The binder covers a broad, mixed surface on a haem-binding uptake Tiki superfamily ChaN domain-containing protein from the DPANN group. Hydrophobic side chains lie there among acidic groups and loops with exposed backbone.

Target sequence: MIEDLKKYLKKNKINLIIYGETHGFLDDSQIQEEIIKVFNPTKFLYEMLEETELLTGKEKKIFLNNPDNKEFSLISTFGDLKKTIFLASKYNLPIVGNDIKNMGWEDKKILAKSKLTKEELRIEKEIIFKREKKQAEIIRKNLKMGEKVFATTGAFHLRKDSPLLNLQENYVIIYPIYSGNQLFAPPKNFDSKKVGLKIKVLYGKKKN

Starting minibinder, 71 residues: MFNPRRLLARAFFLARWALRMLEAGEYDDDDGEFSEEAREEYRQRLKEALSQLADSMAARGVDIDDLGDIR

Predicted starting complex, target first:
């Protein structure tokens, strides 16, 4: 319940919420808006941008003014870009990139392959850990600056062994669980009981 | 000024990665929240998205090998 979240955030002086997304499943902008209202963050950390990347005011306008553009729809489905720009604009939140350069890869041909060798899979797992370490670094940097951080990330990064969760502050992990048609794909080794101070948030049914 | 190529490429890489993880059994069902039916729906959505993203990238002349320093 959002009101229980509000009480928890206040009682425990939480400055960090990490929201788990399942890329390509659902527009959960309504849920994220409710969280933003009760948390009142100062920064929106966004996984689809590298730390040094900026979305200009012109770029934001193009996305907001072209809701039916097919390419923006595809980008938004897997990157939630339009939702992020909308919420950040509505609540006057700076967007901070929360990823390593080139998603950690030197050879992007591997990113496009449908099947990887065992060695390539091992390298991919190492790169995922590297990305998660960078996300944690960016989060810690903003928290040290005194920011209240709302960070969205792919749910796979919320594994119990993820370097992303090696943080030195109290935080809340939120991920949606819907009855019936699932909208959240938890990774193997996901452990909601061992990931800091966590609140599992359950919302109603999926919207079409 | 505005270049959607970098964002299209990232969406493609995320979808490809997600499909690889799904097919490798890296998504959990210990809490019963990710059913076989939901997994199959996700797999089909990822396959369709990859096809549409690949078509959009090809239409814009995006070469996967040239995406190194895209901002």

Binding was never measured: all structures and outcomes here are computed predictions. The binder's first helix runs past target Met48, Phe78 and Phe156, and its second past target Phe25 and Leu74. Each step alters the best design so far. Changed residues belong to the binder, and the partners they touch belong to the target.

## Step 1: Positions 4, 14 and 38

Pro4Thr, Leu14Met and Ala38Phe appear neutral for predicted binding and are set aside. Flexible Met14 adds Glu47 and Phe78 to leucine's partners, Phe38 reaches Phe25 and Tyr178, and Thr4 meets Glu71. The binder shifts, however, and its Arg16 and Arg20 lose contacts, perhaps cancelling the gains.

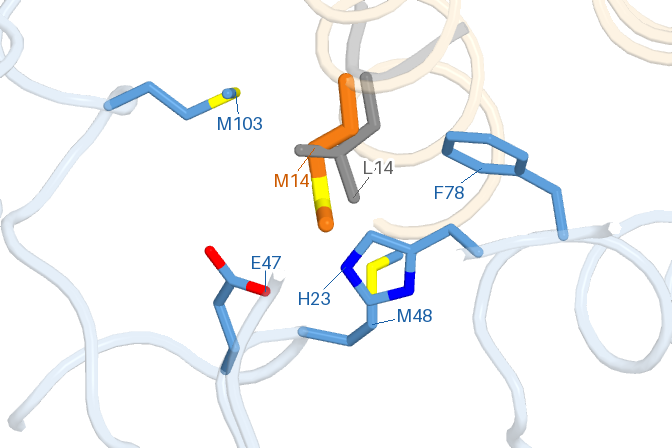
Leu14Met near His23, Met48 and Phe78, with the old side chain gray, the new one orange and target residues blue. Dashes in these pictures mark polar contacts in a single prediction; the description keeps to bonds found in a majority of the models.

## Step 2: Positions 14, 20 and 35

For the Leu14Ile, Arg20Ser and Ser35Thr variant, predicted binding strength persists, and the starting design stays. Ile14 loses Met103, and position 35 remains uninvolved. Short Ser20 gives up a salt bridge to Glu124 and hydrogen bonds to the Leu111 and Lys113 backbone. Binder Arg16 now bonds to Leu111, which may compensate.

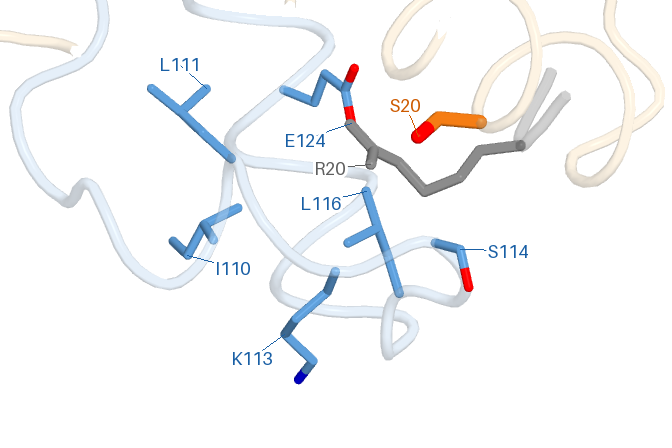
Arg20Ser near Leu111, Lys113 and Glu124.

## Step 3: Positions 2, 10 and 71

Against the target, Phe2Leu, Arg10Lys and Arg71Gln make for a better predicted binder, and all are carried forward. As the binder resettles, Lys10 exchanges arginine's salt bridges to Glu50 and Glu53 for one to Asp99, and bonds to the Glu47 and Met48 backbone. This site plausibly suits lysine's compact charged tip. Leu2 keeps Phe63 and Phe72 while gaining hydrophobic Leu55 and Leu81. Position 71 has no lasting partner. No change can be credited alone.

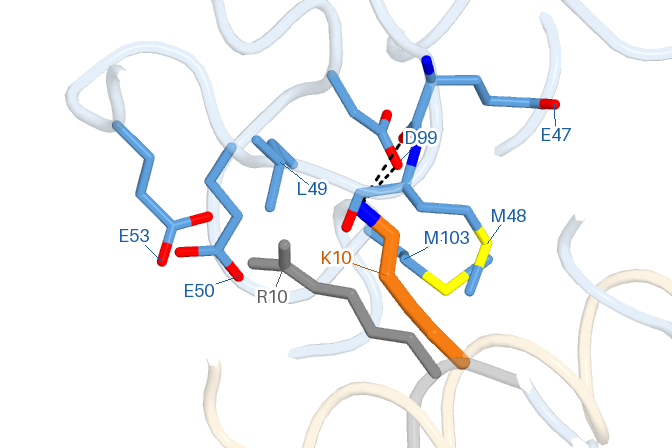
Arg10Lys near Glu47, Glu50, Glu53 and Asp99.

## Step 4: Positions 42 and 53

It seems that Tyr42Gln with Leu53Phe is highly unfavorable to predicted binding, so neither is kept. Tyrosine's ring lay against Thr22, Phe25 and Phe156, whereas Gln42 meets Phe184 in a displaced binder. Phe53 retains leucine's partners, making the lost ring the likelier cause.

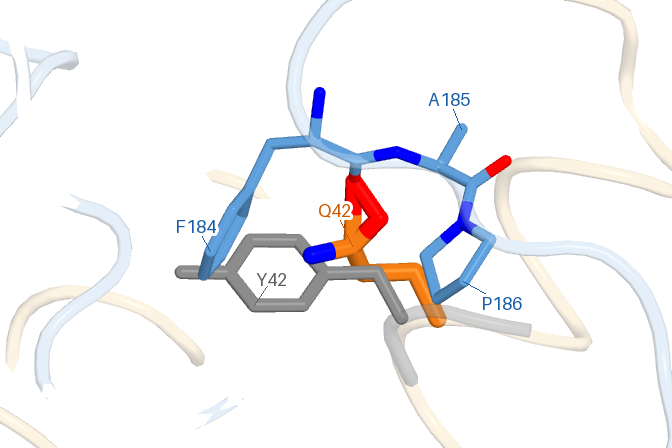
Tyr42Gln near Phe184, Ala185 and Pro186, with the old binder laid onto the new pose.

## Step 5: Positions 7, 26 and 28

Leu7Tyr, Glu26Met and Asp28Ala appear to compromise predicted binding and are dropped. Tyr7 gains Leu49, Leu81 and a hydrogen bond to Glu53, but leaves Ile75. Nearby binder residues lose contacts, suggesting that the ring is too bulky. The replaced loop acids only grazed the target.

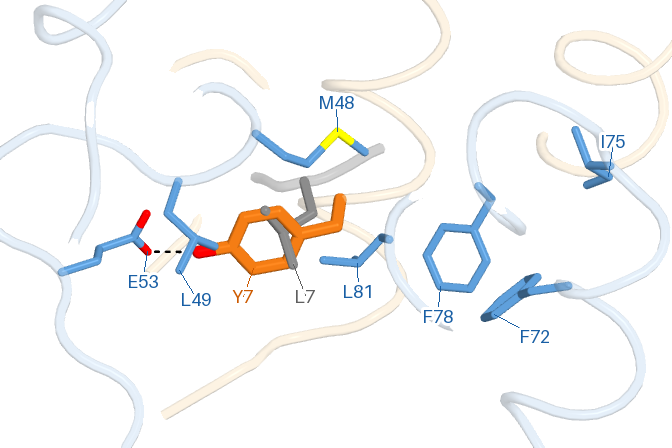
Leu7Tyr near Met48, Glu53 and Ile75.

## Step 6: Positions 14 and 33

For the Leu14Met and Glu33Gly variant, predicted binding strength grows, and it becomes the best design so far. Met14 keeps His23 and Met48 but loses Glu47 and Met103. Glu33 rested against Ile177 and Lys198; Gly33 instead forms a backbone hydrogen bond with Tyr178, which binder Phe34 now also touches. Glycine's flexibility may let the loop settle, though its effect is not isolated.

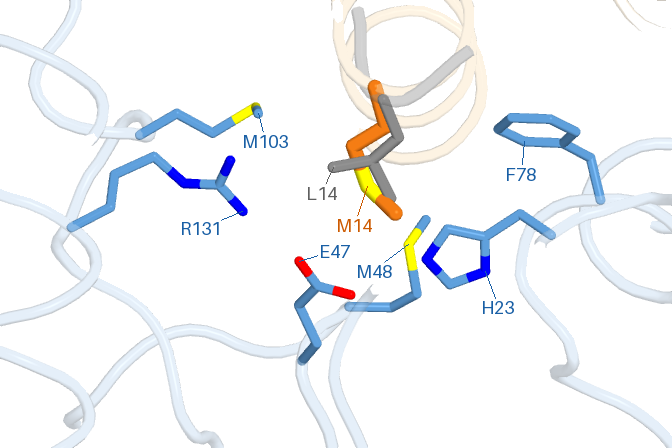
Leu14Met near His23, Met48 and Met103.

## Step 7: Positions 20 and 45

Arg20Tyr and Arg45Ala make for a much worse predicted binder and are discarded. Tyr20 trades arginine's polar bonds for contact with Leu121, and binder Arg16 takes over Glu124 as the binder moves. Ala45 cannot replace arginine's hold on the ring and backbone of Phe25. Since Ser20 was tolerated earlier, losing Arg20 is probably not the whole explanation.

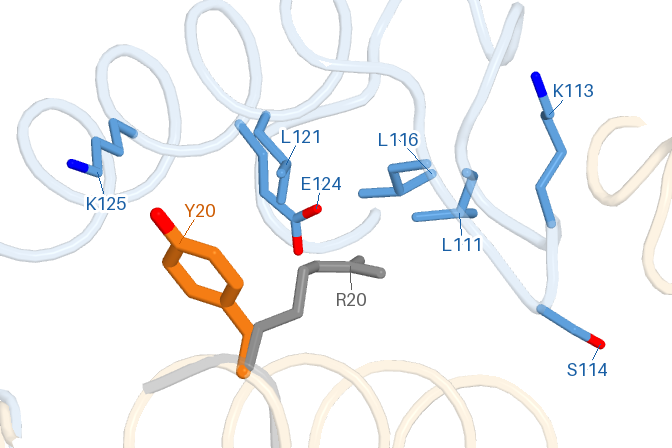
Arg20Tyr near Leu111, Leu121 and Glu124.

## Step 8: Positions 33 and 52

Gly33Tyr with Gln52Trp seems unfavorable to predicted binding and is not retained. Tyr33 touches Ile177, but backbone bonds from binder positions 33 and 35 to Tyr178 disappear, consistent with a loop that prefers glycine. The larger Trp52 finds only glutamine's partner, Leu74.

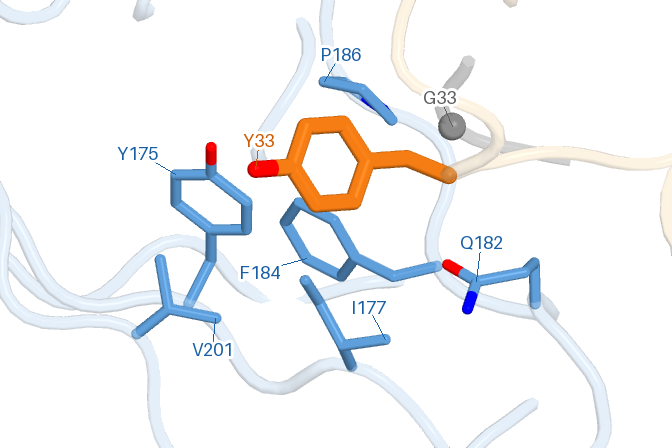
Gly33Tyr near Tyr175 and Ile177.

## Step 9: Positions 4, 7 and 15

Pro4Lys, Leu7Ser and Ala15Leu appear to compromise predicted binding severely and are abandoned. The binder can no longer be placed reliably, so its new contacts are unknown. Previously Pro4 met Glu71 and Phe72, Leu7 met Met48 and Ile75, and Ala15 met Phe78. Polar serine may strip away hydrophobic contact, or Leu15 may crowd Phe78.

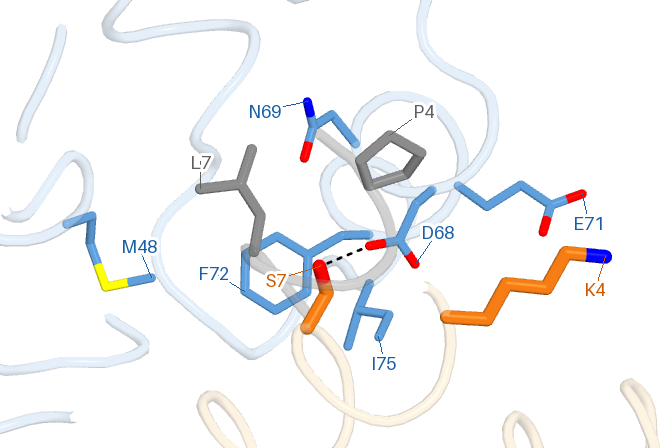
Leu7Ser and Pro4Lys near Met48, Glu71, Phe72 and Ile75.

## Step 10: Positions 20 and 45

For the Arg20His and Arg45Trp variant, predicted binding strength shrinks sharply, and it is dropped. His20, like tyrosine, moves to Leu121 and cedes Glu124. Trp45 spreads over Gly24, Phe25, Thr77 and Phe78 but lacks the hydrogen bond to Phe25. Added surface apparently cannot make up for the two arginines.

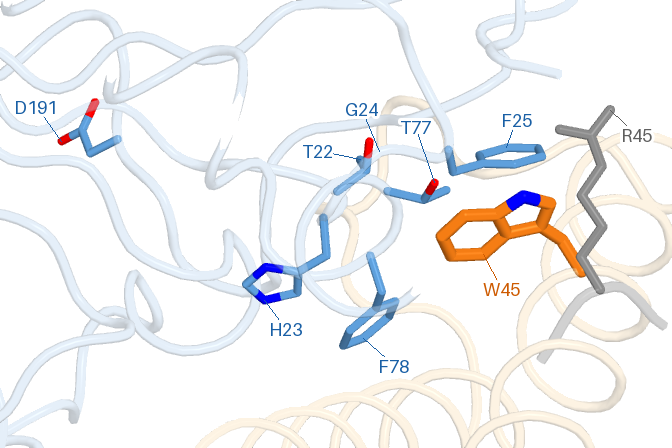
Arg45Trp near Gly24, Phe25, Thr77 and Phe78.

## Step 11: Positions 10 and 27

Lys10Val and Tyr27Phe make for a far worse predicted binder and are left behind. Val10 keeps Met48 but cannot bond to Asp99 or Glu47. Phe27 lacks the hydroxyl that suited the Pro176 backbone, and the binder moves. Either polar loss could be responsible.

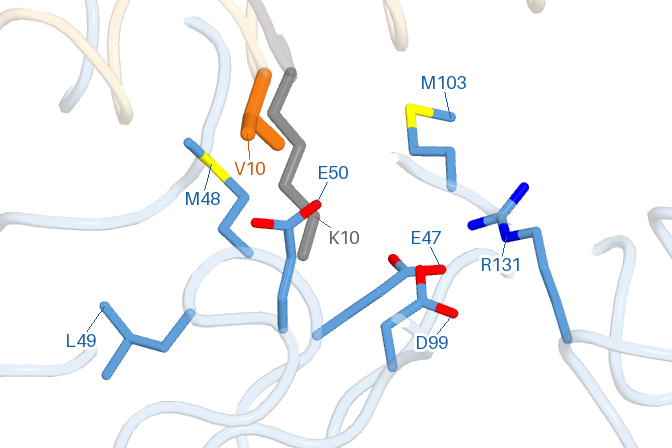
Lys10Val near Glu47, Met48 and Asp99.

## Step 12: Positions 4, 6 and 60

Pro4Glu, Arg6Pro and Arg60Leu seem unfavorable to predicted binding and are not adopted. Pro6 forfeits salt bridges to Glu50 and Glu53 and may distort the first helix. Glu4 and Leu60 keep their predecessors' partners, but both leave the binder more negative beside Glu71.

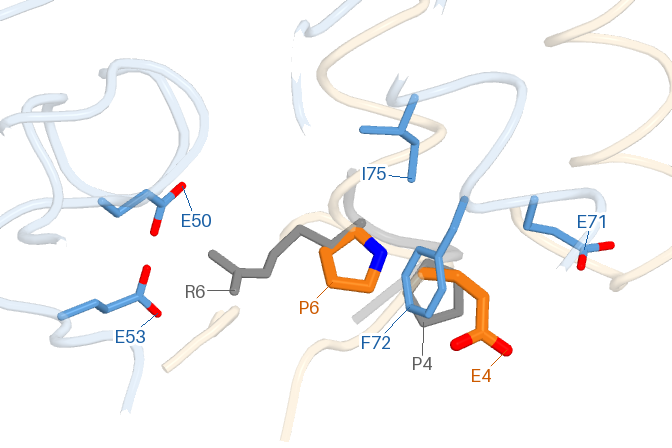
Pro4Glu and Arg6Pro near Glu50, Glu53 and Glu71.

## Step 13: Positions 34 and 42

Phe34Ala and Tyr42Arg appear to compromise predicted binding and are set aside. Ala34 loses the aromatic partners Phe25, Phe156 and Tyr178. Arg42 leaves Thr22, His23 and Phe25 for Tyr178, Phe184 and Ala185. The loop's bonds to Tyr178 also break, suggesting that the rings help position it.

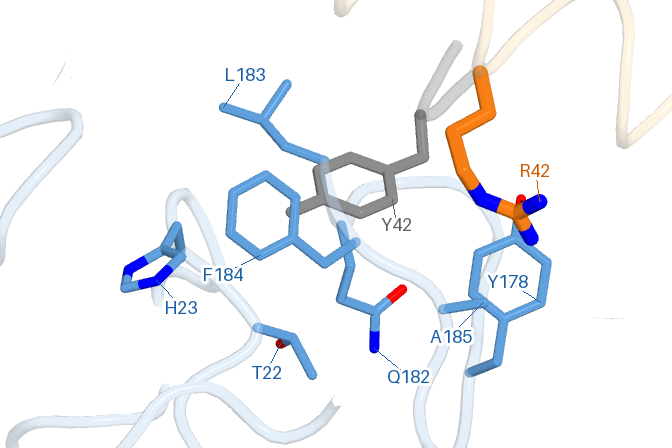
Tyr42Arg near His23, Tyr178 and Phe184.

## Step 14: Positions 12 and 46

For the Phe12Asn and Leu46Arg variant, predicted binding strength falls steeply, so neither change stays. Asn12 only brushes Ala112, where phenylalanine rested. Arg46 bonds to the His23 backbone but leaves Phe78, and the binder shifts. Polar groups probably suit these hydrophobic partners poorly.

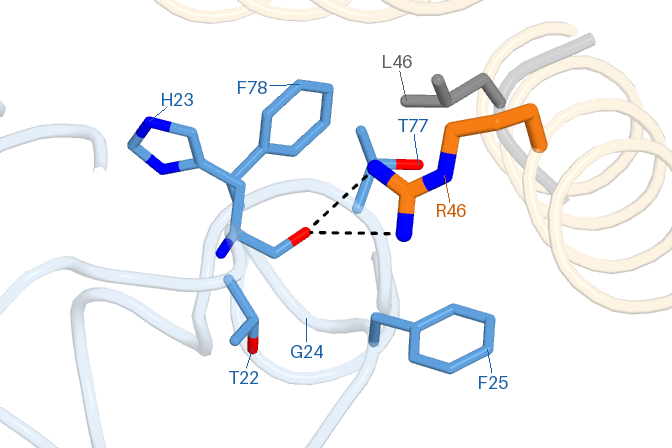
Leu46Arg near His23, Thr77 and Phe78.

## Step 15: Positions 17 and 42

Trp17Phe and Tyr42Arg make for a worse predicted binder and are discarded. The smaller Phe17 keeps Glu124, Ile128 and Phe156 but loses His157. Arg42 retains Phe25, yet swaps tyrosine's hydrogen bond to the His23 backbone for one to Leu183. Again, replacing Tyr42 accompanies a displaced binder.

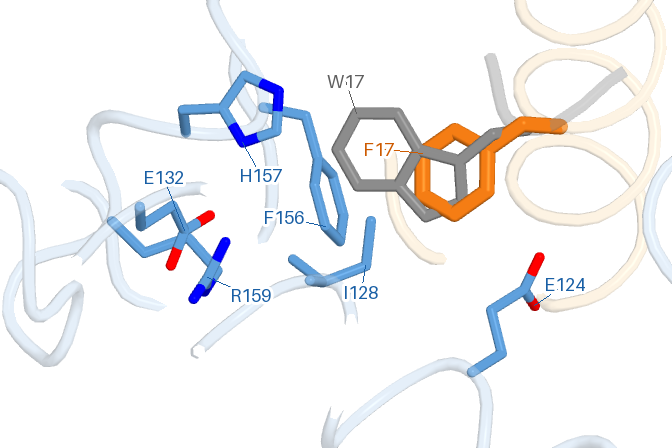
Trp17Phe near Ile128, Phe156 and His157.

## Step 16: Positions 1, 22 and 52

Met1Phe, Leu22Gln and Gln52Lys seem highly unfavorable to predicted binding and are dropped. Phe1 loses a backbone hydrogen bond to Glu59. Gln22 still meets Phe156 and Lys52 still meets Leu74, although both are polar for such partners. The contacts do not readily explain so large a decline.

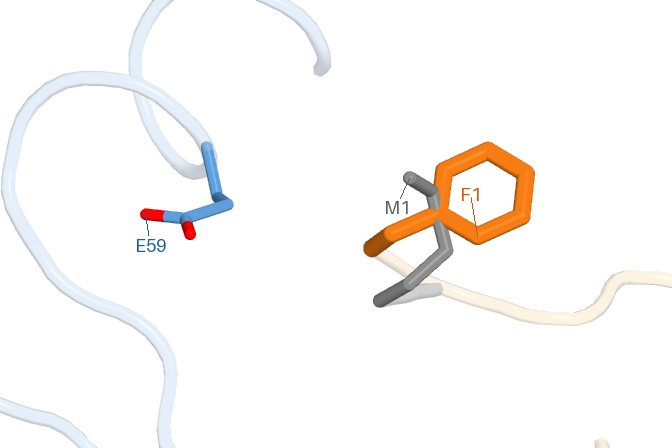
Met1Phe near Glu59.

## Step 17: Positions 16 and 49

Arg16Leu and Ala49Ile appear neutral for predicted binding, leaving the best design so far in place. Leu16 touches Ala112 but gives up the hydrogen bond to its backbone, along with Lys113 and Ser114. Ile49 reaches Gly24 and sits more fully against Phe78, perhaps offsetting that loss.

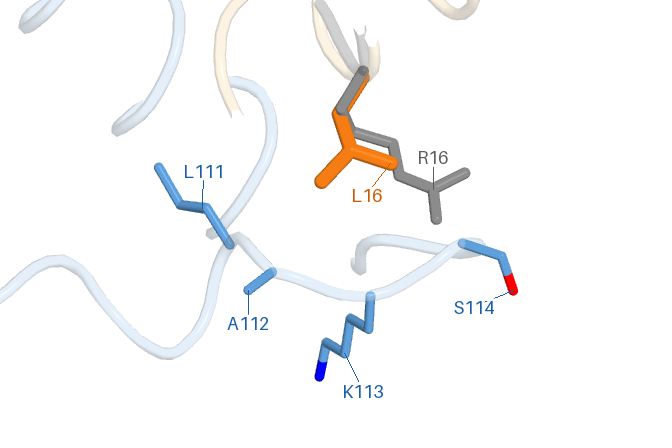
Arg16Leu near Ala112, Lys113 and Ser114.

## Step 18: Positions 46 and 60

For the Leu46Met and Arg60Glu variant, predicted binding strength shrinks greatly, and it is not kept. Met46 leaves Phe78 and merely grazes His23. Glu60 puts a negative charge beside Glu71, where arginine was complementary. Both repulsion and lost hydrophobic contact may contribute.

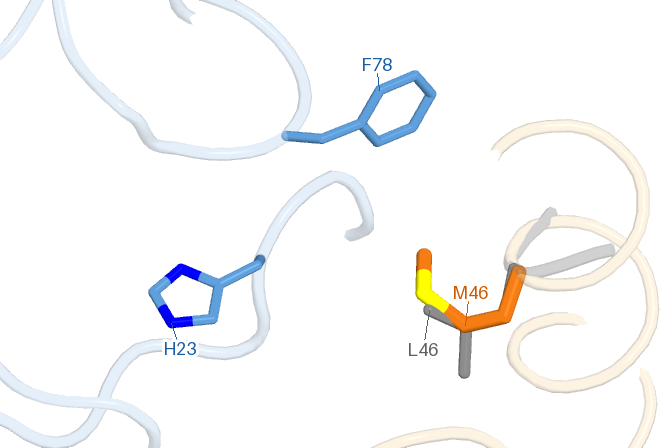
Leu46Met near His23 and Phe78.

## What the target wants

The best design overall comes from step 6 and carries Phe2Leu, Arg10Lys, Leu14Met, Glu33Gly and Arg71Gln. It is predicted to bind far better than the start, with a confidently modelled interface.

Final sequence: MLNPRRLLAKAFFMARWALRMLEAGEYDDDDGGFSEEAREEYRQRLKEALSQLADSMAARGVDIDDLGDIQ

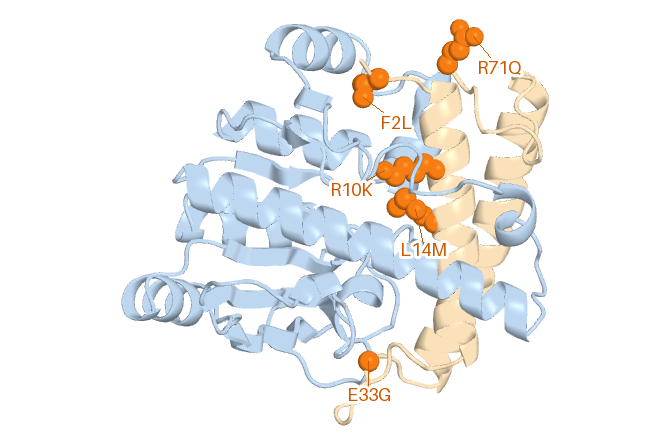
The final complex, with the target pale blue, the binder pale orange and side chains that differ from the start as orange spheres.

Because changes came in groups, preferences at single positions are inferences. The predictions favor moderately sized hydrophobic side chains at binder positions 2, 7, 14 and 46, facing target Phe72, Ile75, Met48 and Phe78. They favor rings at binder Phe12, Trp17 and Phe34, and tyrosines at 27 and 42 that combine ring contact with hydrogen bonds to target backbone.

Positive charge suits binder positions 6, 10 and 60, opposite target Glu50, Glu53, Asp99 and Glu71. Binder Arg45 holds target Phe25, and Gly33 appears to let the loop pair with target Tyr178. Binder positions 16 and 20 tolerate some smaller replacements.

The predictions argue against acids near target Glu71, polar substitutes at the hydrophobic positions, rings at binder positions 7, 20 and 33, and bulk that comes at the cost of a hydrogen bond to the target's backbone.